# Fitting a minibinder to a bacterial SRPBCC domain-containing protein

How can a binder cover exposed aromatic and aliphatic side chains, fit against glycines that offer only backbone, and accommodate charged groups nearby? That is the problem posed by this site on a bacterial SRPBCC domain-containing protein.

Target sequence: MSAAGVETRTVTVEREIAHPAERIWRALTEPHLIAEWLMANDFVPEAGHRFGLKAEWGDLNCEVLEIEPERTLAYRWAGLGLDSVVTWTLTPVAGGTRLTMVQTGFLPEQKLAYHGARAGWPRFLDRLETVLAGLG

Starting minibinder, 91 residues: DDDDDFDPDELDLSVEEMAEIFLELRRLIEENPDNFDRILEVLERHEKRFAKAQRAAIREMRENRGASPSLRLRLVRSFMFALAMIIAYFQ

Here is the predicted structure of the unmutated complex.
Amino acid sequence: MSAAGVETRTVTVEREIAHPAERIWRALTEPHLIAEWLMANDFVPEAGHRFGLKAEWGDLNCEVLEIEPERTLAYRWAGLGLDSVVTWTLTPVAGGTRLTMVQTGFLPEQKLAYHGARAGWPRFLDRLETVLAGLG
Amino acid sequence: DDDDDFDPDELDLSVEEMAEIFLELRRLIEENPDNFDRILEVLERHEKRFAKAQRAAIREMRENRGASPSLRLRLVRSFMFALAMIIAYFQ
Repeated sequence: MSAAGVETRTVTVEREIAHPAERIWRALTEPHLIAEWLMANDFVPEAGHRFGLKAEWGDLNCEVLEIEPERTLAYRWAGLGLDSVVTWTLTPVAGGTRLTMVQTGFLPEQKLAYHGARAGWPRFLDRLETVLAGLG
Repeated sequence: DDDDDFDPDELDLSVEEMAEIFLELRRLIEENPDNFDRILEVLERHEKRFAKAQRAAIREMRENRGASPSLRLRLVRSFMFALAMIIAYFQ
């Protein structure tokens, strides 16, 4: 164990998406679009805003940490013992945008939560791409 | 790099059944945060129907019966988080 503290696992998912950053940003930040690909919510794109991701069996407690329109969105993603940070990054590429999601903060004893997130985020991103196709 | 990668297609449980299990676990935690043995009994009842990664987590929980209450609760909540993710993306 390093003197720097507890080792955590990280989930990274990345897609090159044939849509402009502006359209992807709408899907990441408009509550009615977030609800189509992720969960019901009361998101507001403002640093320090606390919001919930809501399901029938419970809520995740989130807080916007960083927002740079069409470039970066980071928020705390907490609940069920998890205290994580989700960071979205949009990078221009030829023909579209590279969308990167990084979720950090999975403790060593949260191995199954880490595997669930690794399996789940790609499926949520499939839904995101369907939502994006519907916008344009 | 993890041999216990989760494959949700391995499950022999419906979304409704998984939601029922989730709610039962939540109720047991609400009654007593240190209700580990009863929670483990619930999970073991369904063990054959869970995916490989979940069955590995149940084995880890059995190995940790003697751990601190805080570690035991974290293991339970990690299981619940994974269930919540599965339920969310199958609905």

All structures and binding outcomes here are computational estimates, and none has been measured. Each variant makes one change in the parent, the best binder so far, and replaces it only by ranking higher.

## M to W at position 80

What does an indole ring do here in the binder's helix 4? It brings a large predicted loss. The binder's M80 rests against target L80, whereas the variant cannot be placed reliably on the target. The rigid ring may not fit where a flexible chain does.

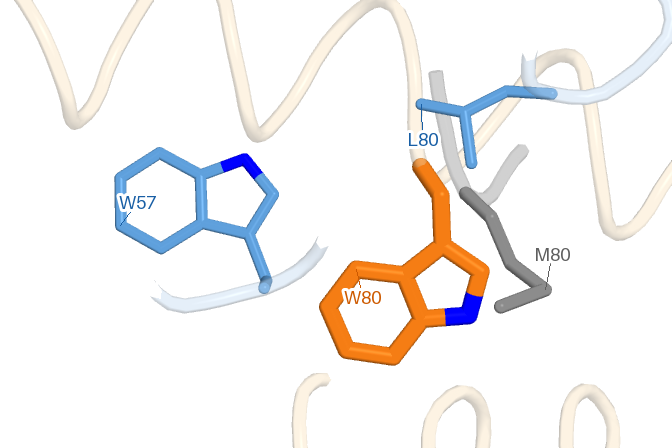
M to W at position 80, with the old side chain gray, the new one orange, and target W57 and L80 blue. Throughout, dashed lines are the polar contacts of just the one model drawn; the discussion ignores those that don't recur across predictions.

## A to H at position 82

How does a polar ring compare with a methyl group? Predicted binding is essentially unchanged. Histidine keeps alanine's contact with target L112, hydrogen-bonds to that residue's backbone and reaches target G116. The cost of burying a polar group may offset these additions.

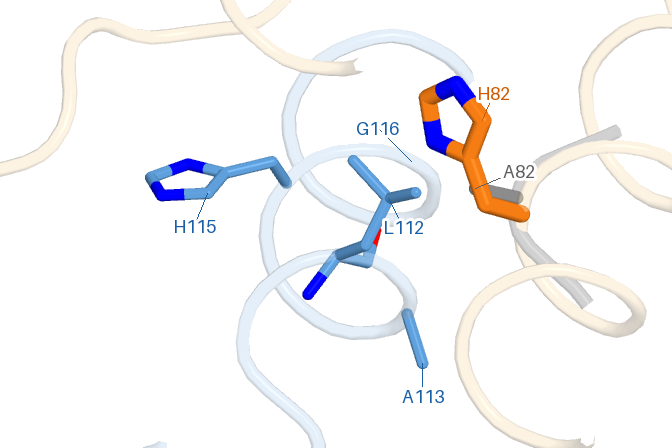
A to H at position 82, with target L112, A113, H115 and G116.

## A to L at position 82

What about a nonpolar replacement? The variant ranks level with the parent. Leucine meets target L112 as alanine does, while binder Q54 loses its contact there, so the extra bulk may only redistribute packing.

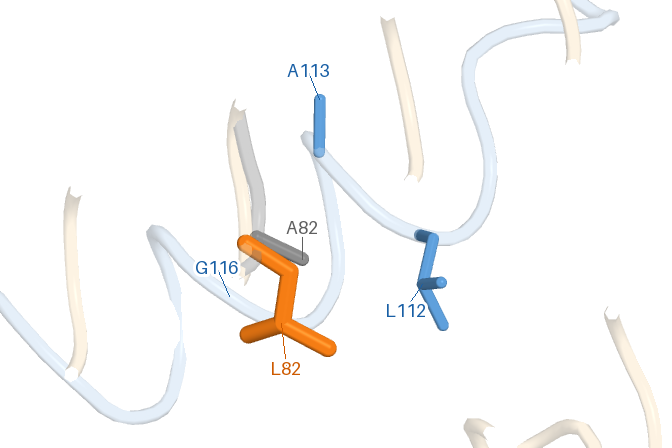
A to L at position 82, with target L112, A113 and G116.

## P to S at position 8

What follows from serine in the binder's N-terminal loop? The predicted effect is neutral. Proline only grazes target A119 and R123, and serine has no lasting partner. The salt bridge from binder D5 to target R118 also disappears, without an evident penalty.

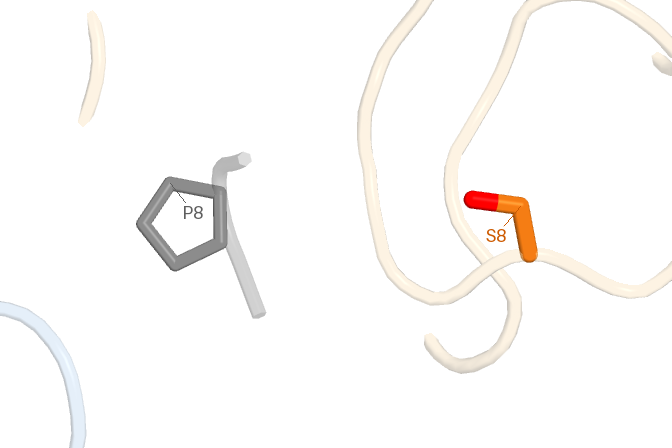
P to S at position 8, with the old binder overlaid on the new pose and no target residue near enough to draw.

## F to H at position 79

How does a smaller, more polar ring fare here? Predicted binding stays about the same. Both rings lie against target L112, suggesting that this contact does not specifically need phenylalanine.

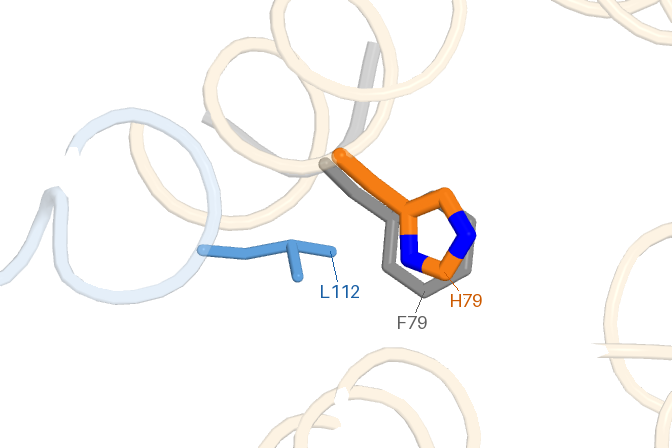
F to H at position 79, beside target L112.

## S to L at position 78

What happens when this serine becomes leucine? Predicted binding is much weaker. Binder S78 sits against target Q110 and hydrogen-bonds to the backbone of target A113; with leucine, no dependable complex emerges. Leucine has no hydroxyl to offer and probably crowds this close approach to the backbone.

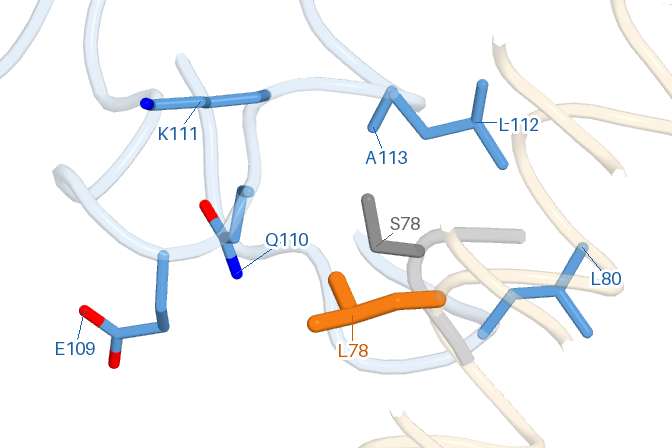
S to L at position 78, with target L80 and E109 through A113.

## F to V at position 22

How does valine compare with phenylalanine in helix 1? The variant ranks far lower. Binder F22 spans target W57 and L80, and without it the binder's placement becomes uncertain. Valine is also hydrophobic but is probably too short to bridge the pair.

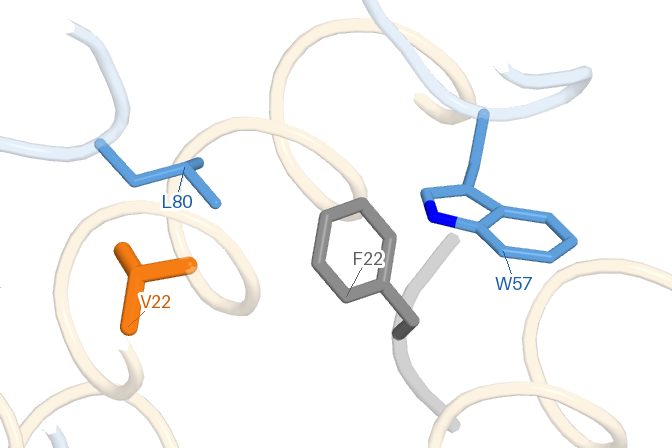
F to V at position 22, overlaid on the parent's pose, with target W57 and L80.

## F to V at position 81

What does the same exchange do in helix 4? Predicted binding is reduced. Valine still touches target L80, L82 and A113, but binder M85 loses contact with target F124. The smaller side chain likely fills the space less completely, and its branching near the backbone is less suited to a helix.

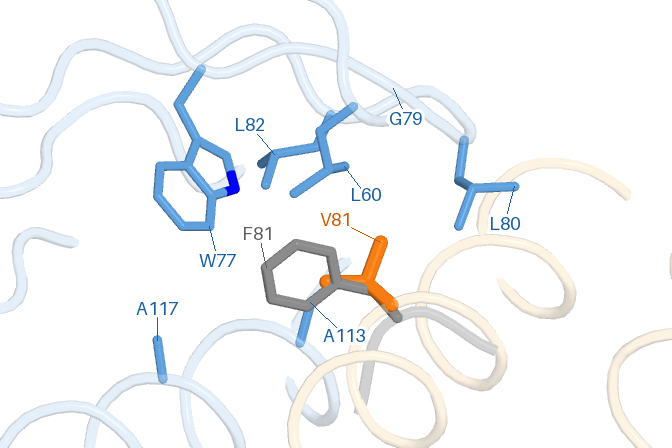
F to V at position 81, among target residues including W77, L80, L82 and A113.

## A to M at position 57

What comes of lengthening this side chain in helix 3? The predicted effect is strongly negative. Binder A57 touches target L112, while the variant has no trustworthy bound arrangement. Where a methyl group already reaches the target, there may be no room for methionine.

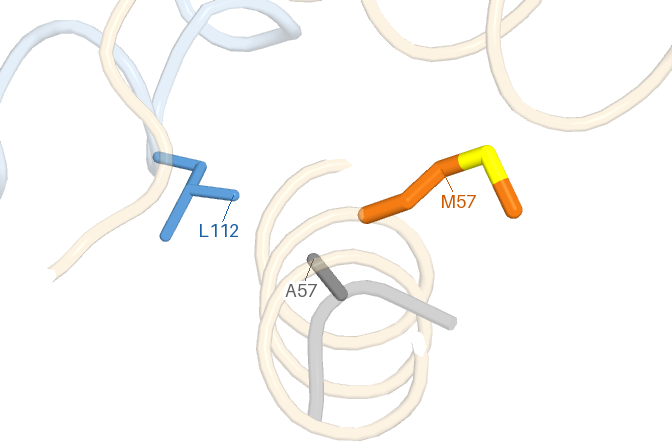
A to M at position 57, overlaid on the parent's pose, with target L112.

## P to I at position 8

How does the loop respond to isoleucine? The ranking hardly moves. Isoleucine turns proline's glancing approach to target A119 and R123 into steady packing, but that brings no predicted advantage. The starting design remains the parent.

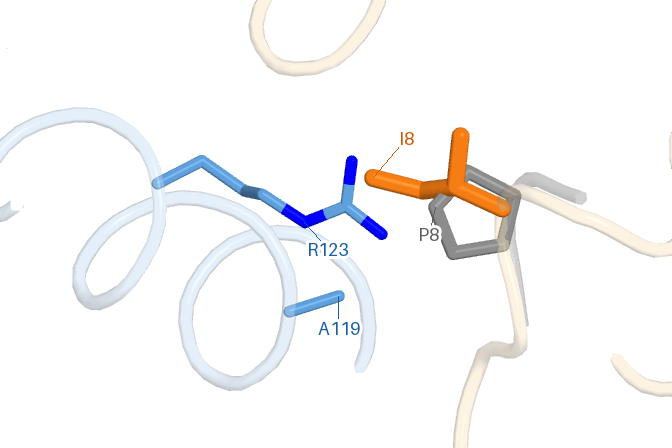
P to I at position 8, with target A119 and R123.

## F to L at position 6

What if the loop trades this ring for leucine? Predicted binding is improved, and the variant becomes the parent. Phenylalanine covers target H115, G116 and A119, whereas leucine keeps only H115. However, binder D7 gains a salt bridge to target R123, and binder P8 settles against target A119. The smaller residue may let its neighbours seat better.

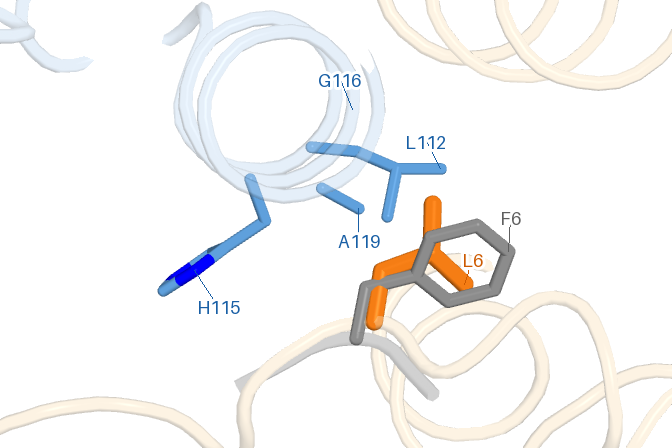
F to L at position 6, with target L112, H115, G116 and A119.

## R to Q at position 77

What is the effect of a shorter, uncharged side chain here? There is a large predicted loss. Glutamine retains arginine's contacts with target L80 and G81, yet binder D7 loses its salt bridge to target R123, and binder P8 leaves target A119 and R123. The local contacts do not explain this, though the distant losses suggest a shift in how the binder sits.

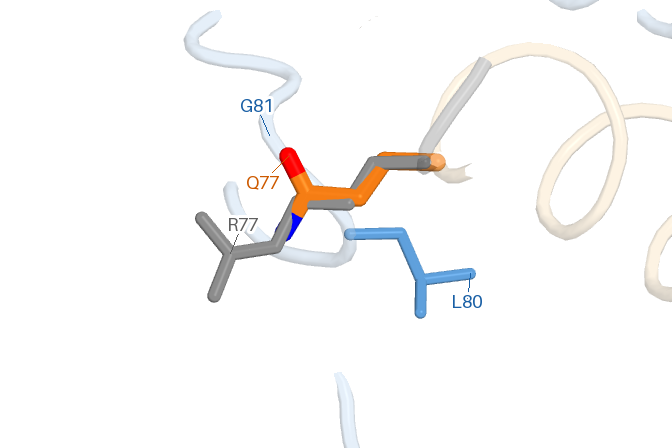
R to Q at position 77, with target L80 and G81.

## M to S at position 85

How does serine fare in place of this methionine? Predicted binding is sharply reduced. Binder M85 lies across target G116, A117 and F124; the variant finds no convincing placement. Small target residues leave a hollow that methionine can plausibly fill and a short, polar serine cannot.

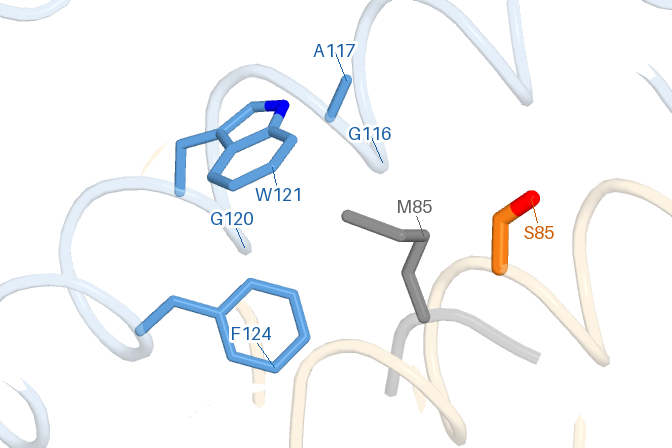
M to S at position 85, with target G116, A117, G120, W121 and F124.

## P to F at position 8

What does an aromatic ring do at this loop position? It gives a predicted gain and is carried forward alongside binder L6. Phenylalanine keeps proline's contacts with target A119 and R123 and adds G120. A backbone hydrogen bond forms between binder D4 and target H115, although binder M85 loses target G116 and binder A88 loses its backbone hydrogen bond to target R127.

A flat ring may cover the exposed glycine in a way that serine and isoleucine do not. Those variants have a different parent, however, so the comparison is imperfect.

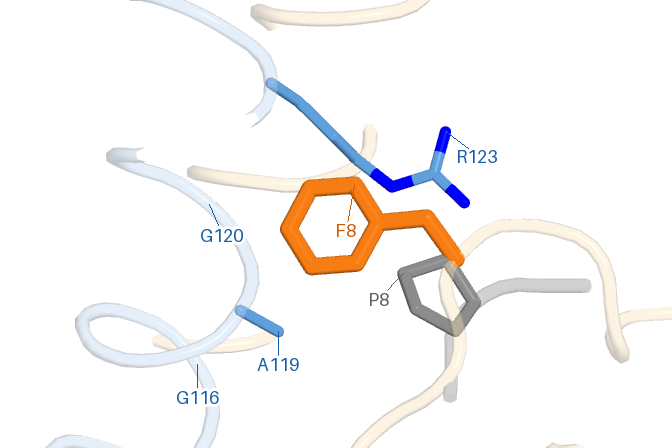
P to F at position 8, with target G116, A119, G120 and R123.

## D to E at position 4

Does the length of this acidic side chain matter? Predicted binding is about unchanged. The backbone hydrogen bond to target H115 survives, packing against that residue is lost, and binder D3 gains a salt bridge to target R9. These differences may roughly cancel.

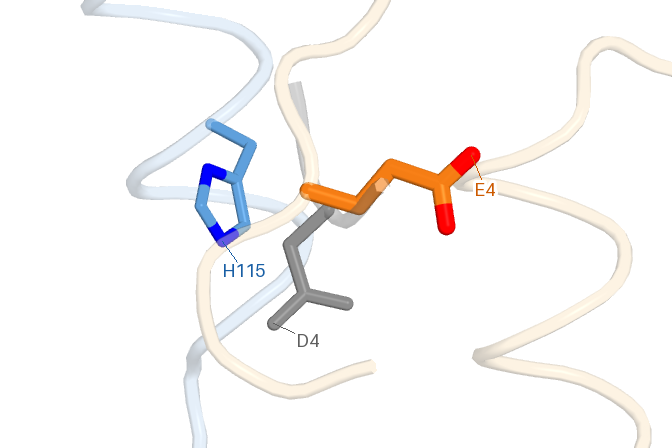
D to E at position 4, beside target H115.

## R to Q at position 77, with F8 present

How does glutamine fare in the current parent? The variant again ranks far lower. Arginine lies against target L80 and G81, and this time its replacement leaves the whole complex uncertain. Losses in both parents suggest that arginine's reach or charge matters, without distinguishing the two.

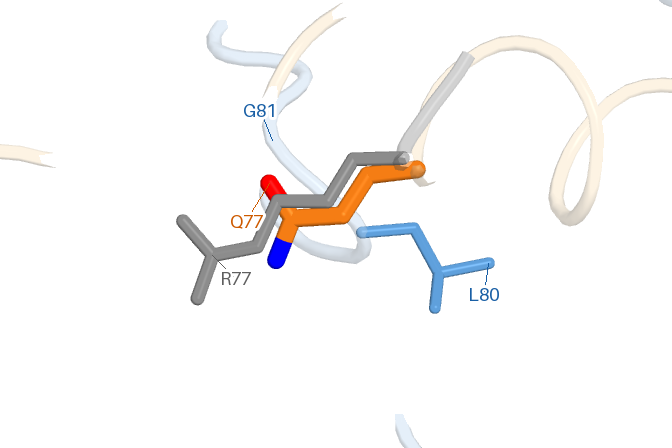
R to Q at position 77, near target L80 and G81.

## A to E at position 88

What does a carboxylate do near the end of helix 4? The predicted effect is neutral. Alanine touches target M39. Glutamate also reaches target W57 and F124, hydrogen-bonds to W57 and restores the backbone bond to target R127, while binder M85 gains target G120. Stripping water from the charge may cost what these contacts return.

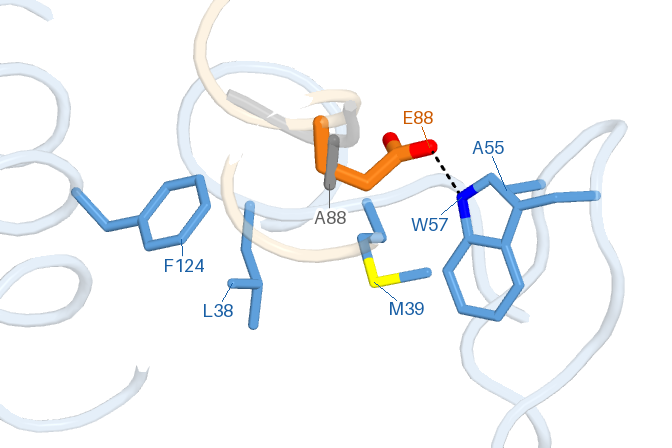
A to E at position 88, with target L38, M39, A55, W57 and F124.

## L to F at position 13

What happens when this loop leucine becomes aromatic? Predicted binding is far weaker. Binder L13 has no persistent target contact, yet the variant lacks a reliable bound position. Interface contacts do not explain the result; the ring might disturb the binder's own packing.

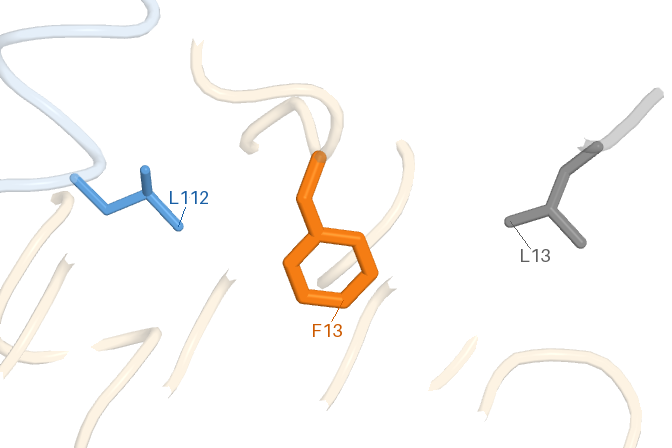
L to F at position 13, overlaid on the parent's pose, with target L112.

## A to M at position 82

How does methionine compare with this alanine? The predicted effect is strongly negative. Both touch target L112, and binder M85 even gains target G116 and G120, so the contacts leave the loss unexplained. Size alone is a poor explanation, since the starting design tolerates histidine and leucine here. Methionine's shape or the altered loop could be responsible.

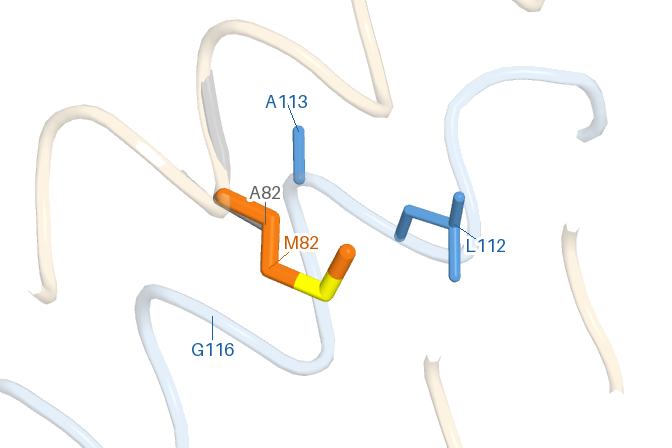
A to M at position 82, with target L112, A113 and G116.

## The resulting design

The best design combines F to L at position 6 with P to F at position 8. It ranks far higher than the start, and its interface is predicted with confidence.

Final sequence: DDDDDLDFDELDLSVEEMAEIFLELRRLIEENPDNFDRILEVLERHEKRFAKAQRAAIREMRENRGASPSLRLRLVRSFMFALAMIIAYFQ

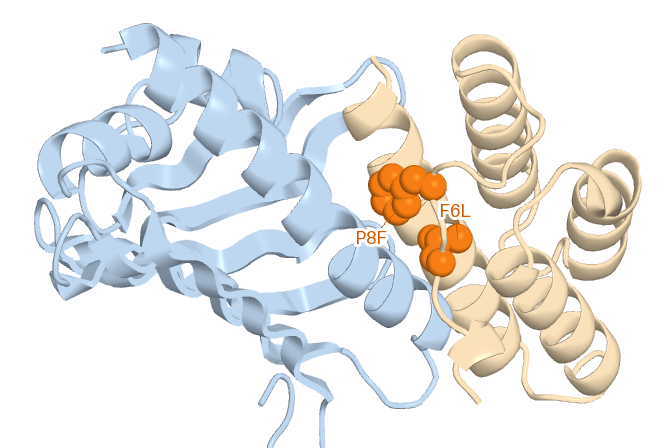
The final complex, with the target pale blue, the binder pale orange and side chains that differ from the start as orange spheres.

## What this target wants from a binder

The predictions favor substantial hydrophobic side chains on the binder's helices: F22 across target W57 and L80, F81 against target L80, L82 and A113, M85 over target A117 and F124, and flexible M80 beside target L80. They also favor binder R77 against target L80 and G81, a small hydrogen-bonding S78 near the target backbone, and a small A57 facing target L112.

In the binder's loop, they prefer leucine at position 6 and an aromatic ring at position 8, over target A119, G120 and R123. Nearby acidic residues pair with target R118 and R123, although the R118 bridge appears dispensable.

The changes to avoid are shortening binder positions 22, 77, 81 or 85, enlarging 13, 57, 78 or 80, and placing methionine at 82 alongside the final loop. Positions 4, 79 and 88 tolerate the replacements tried, but extra contacts alone do not ensure stronger predicted binding.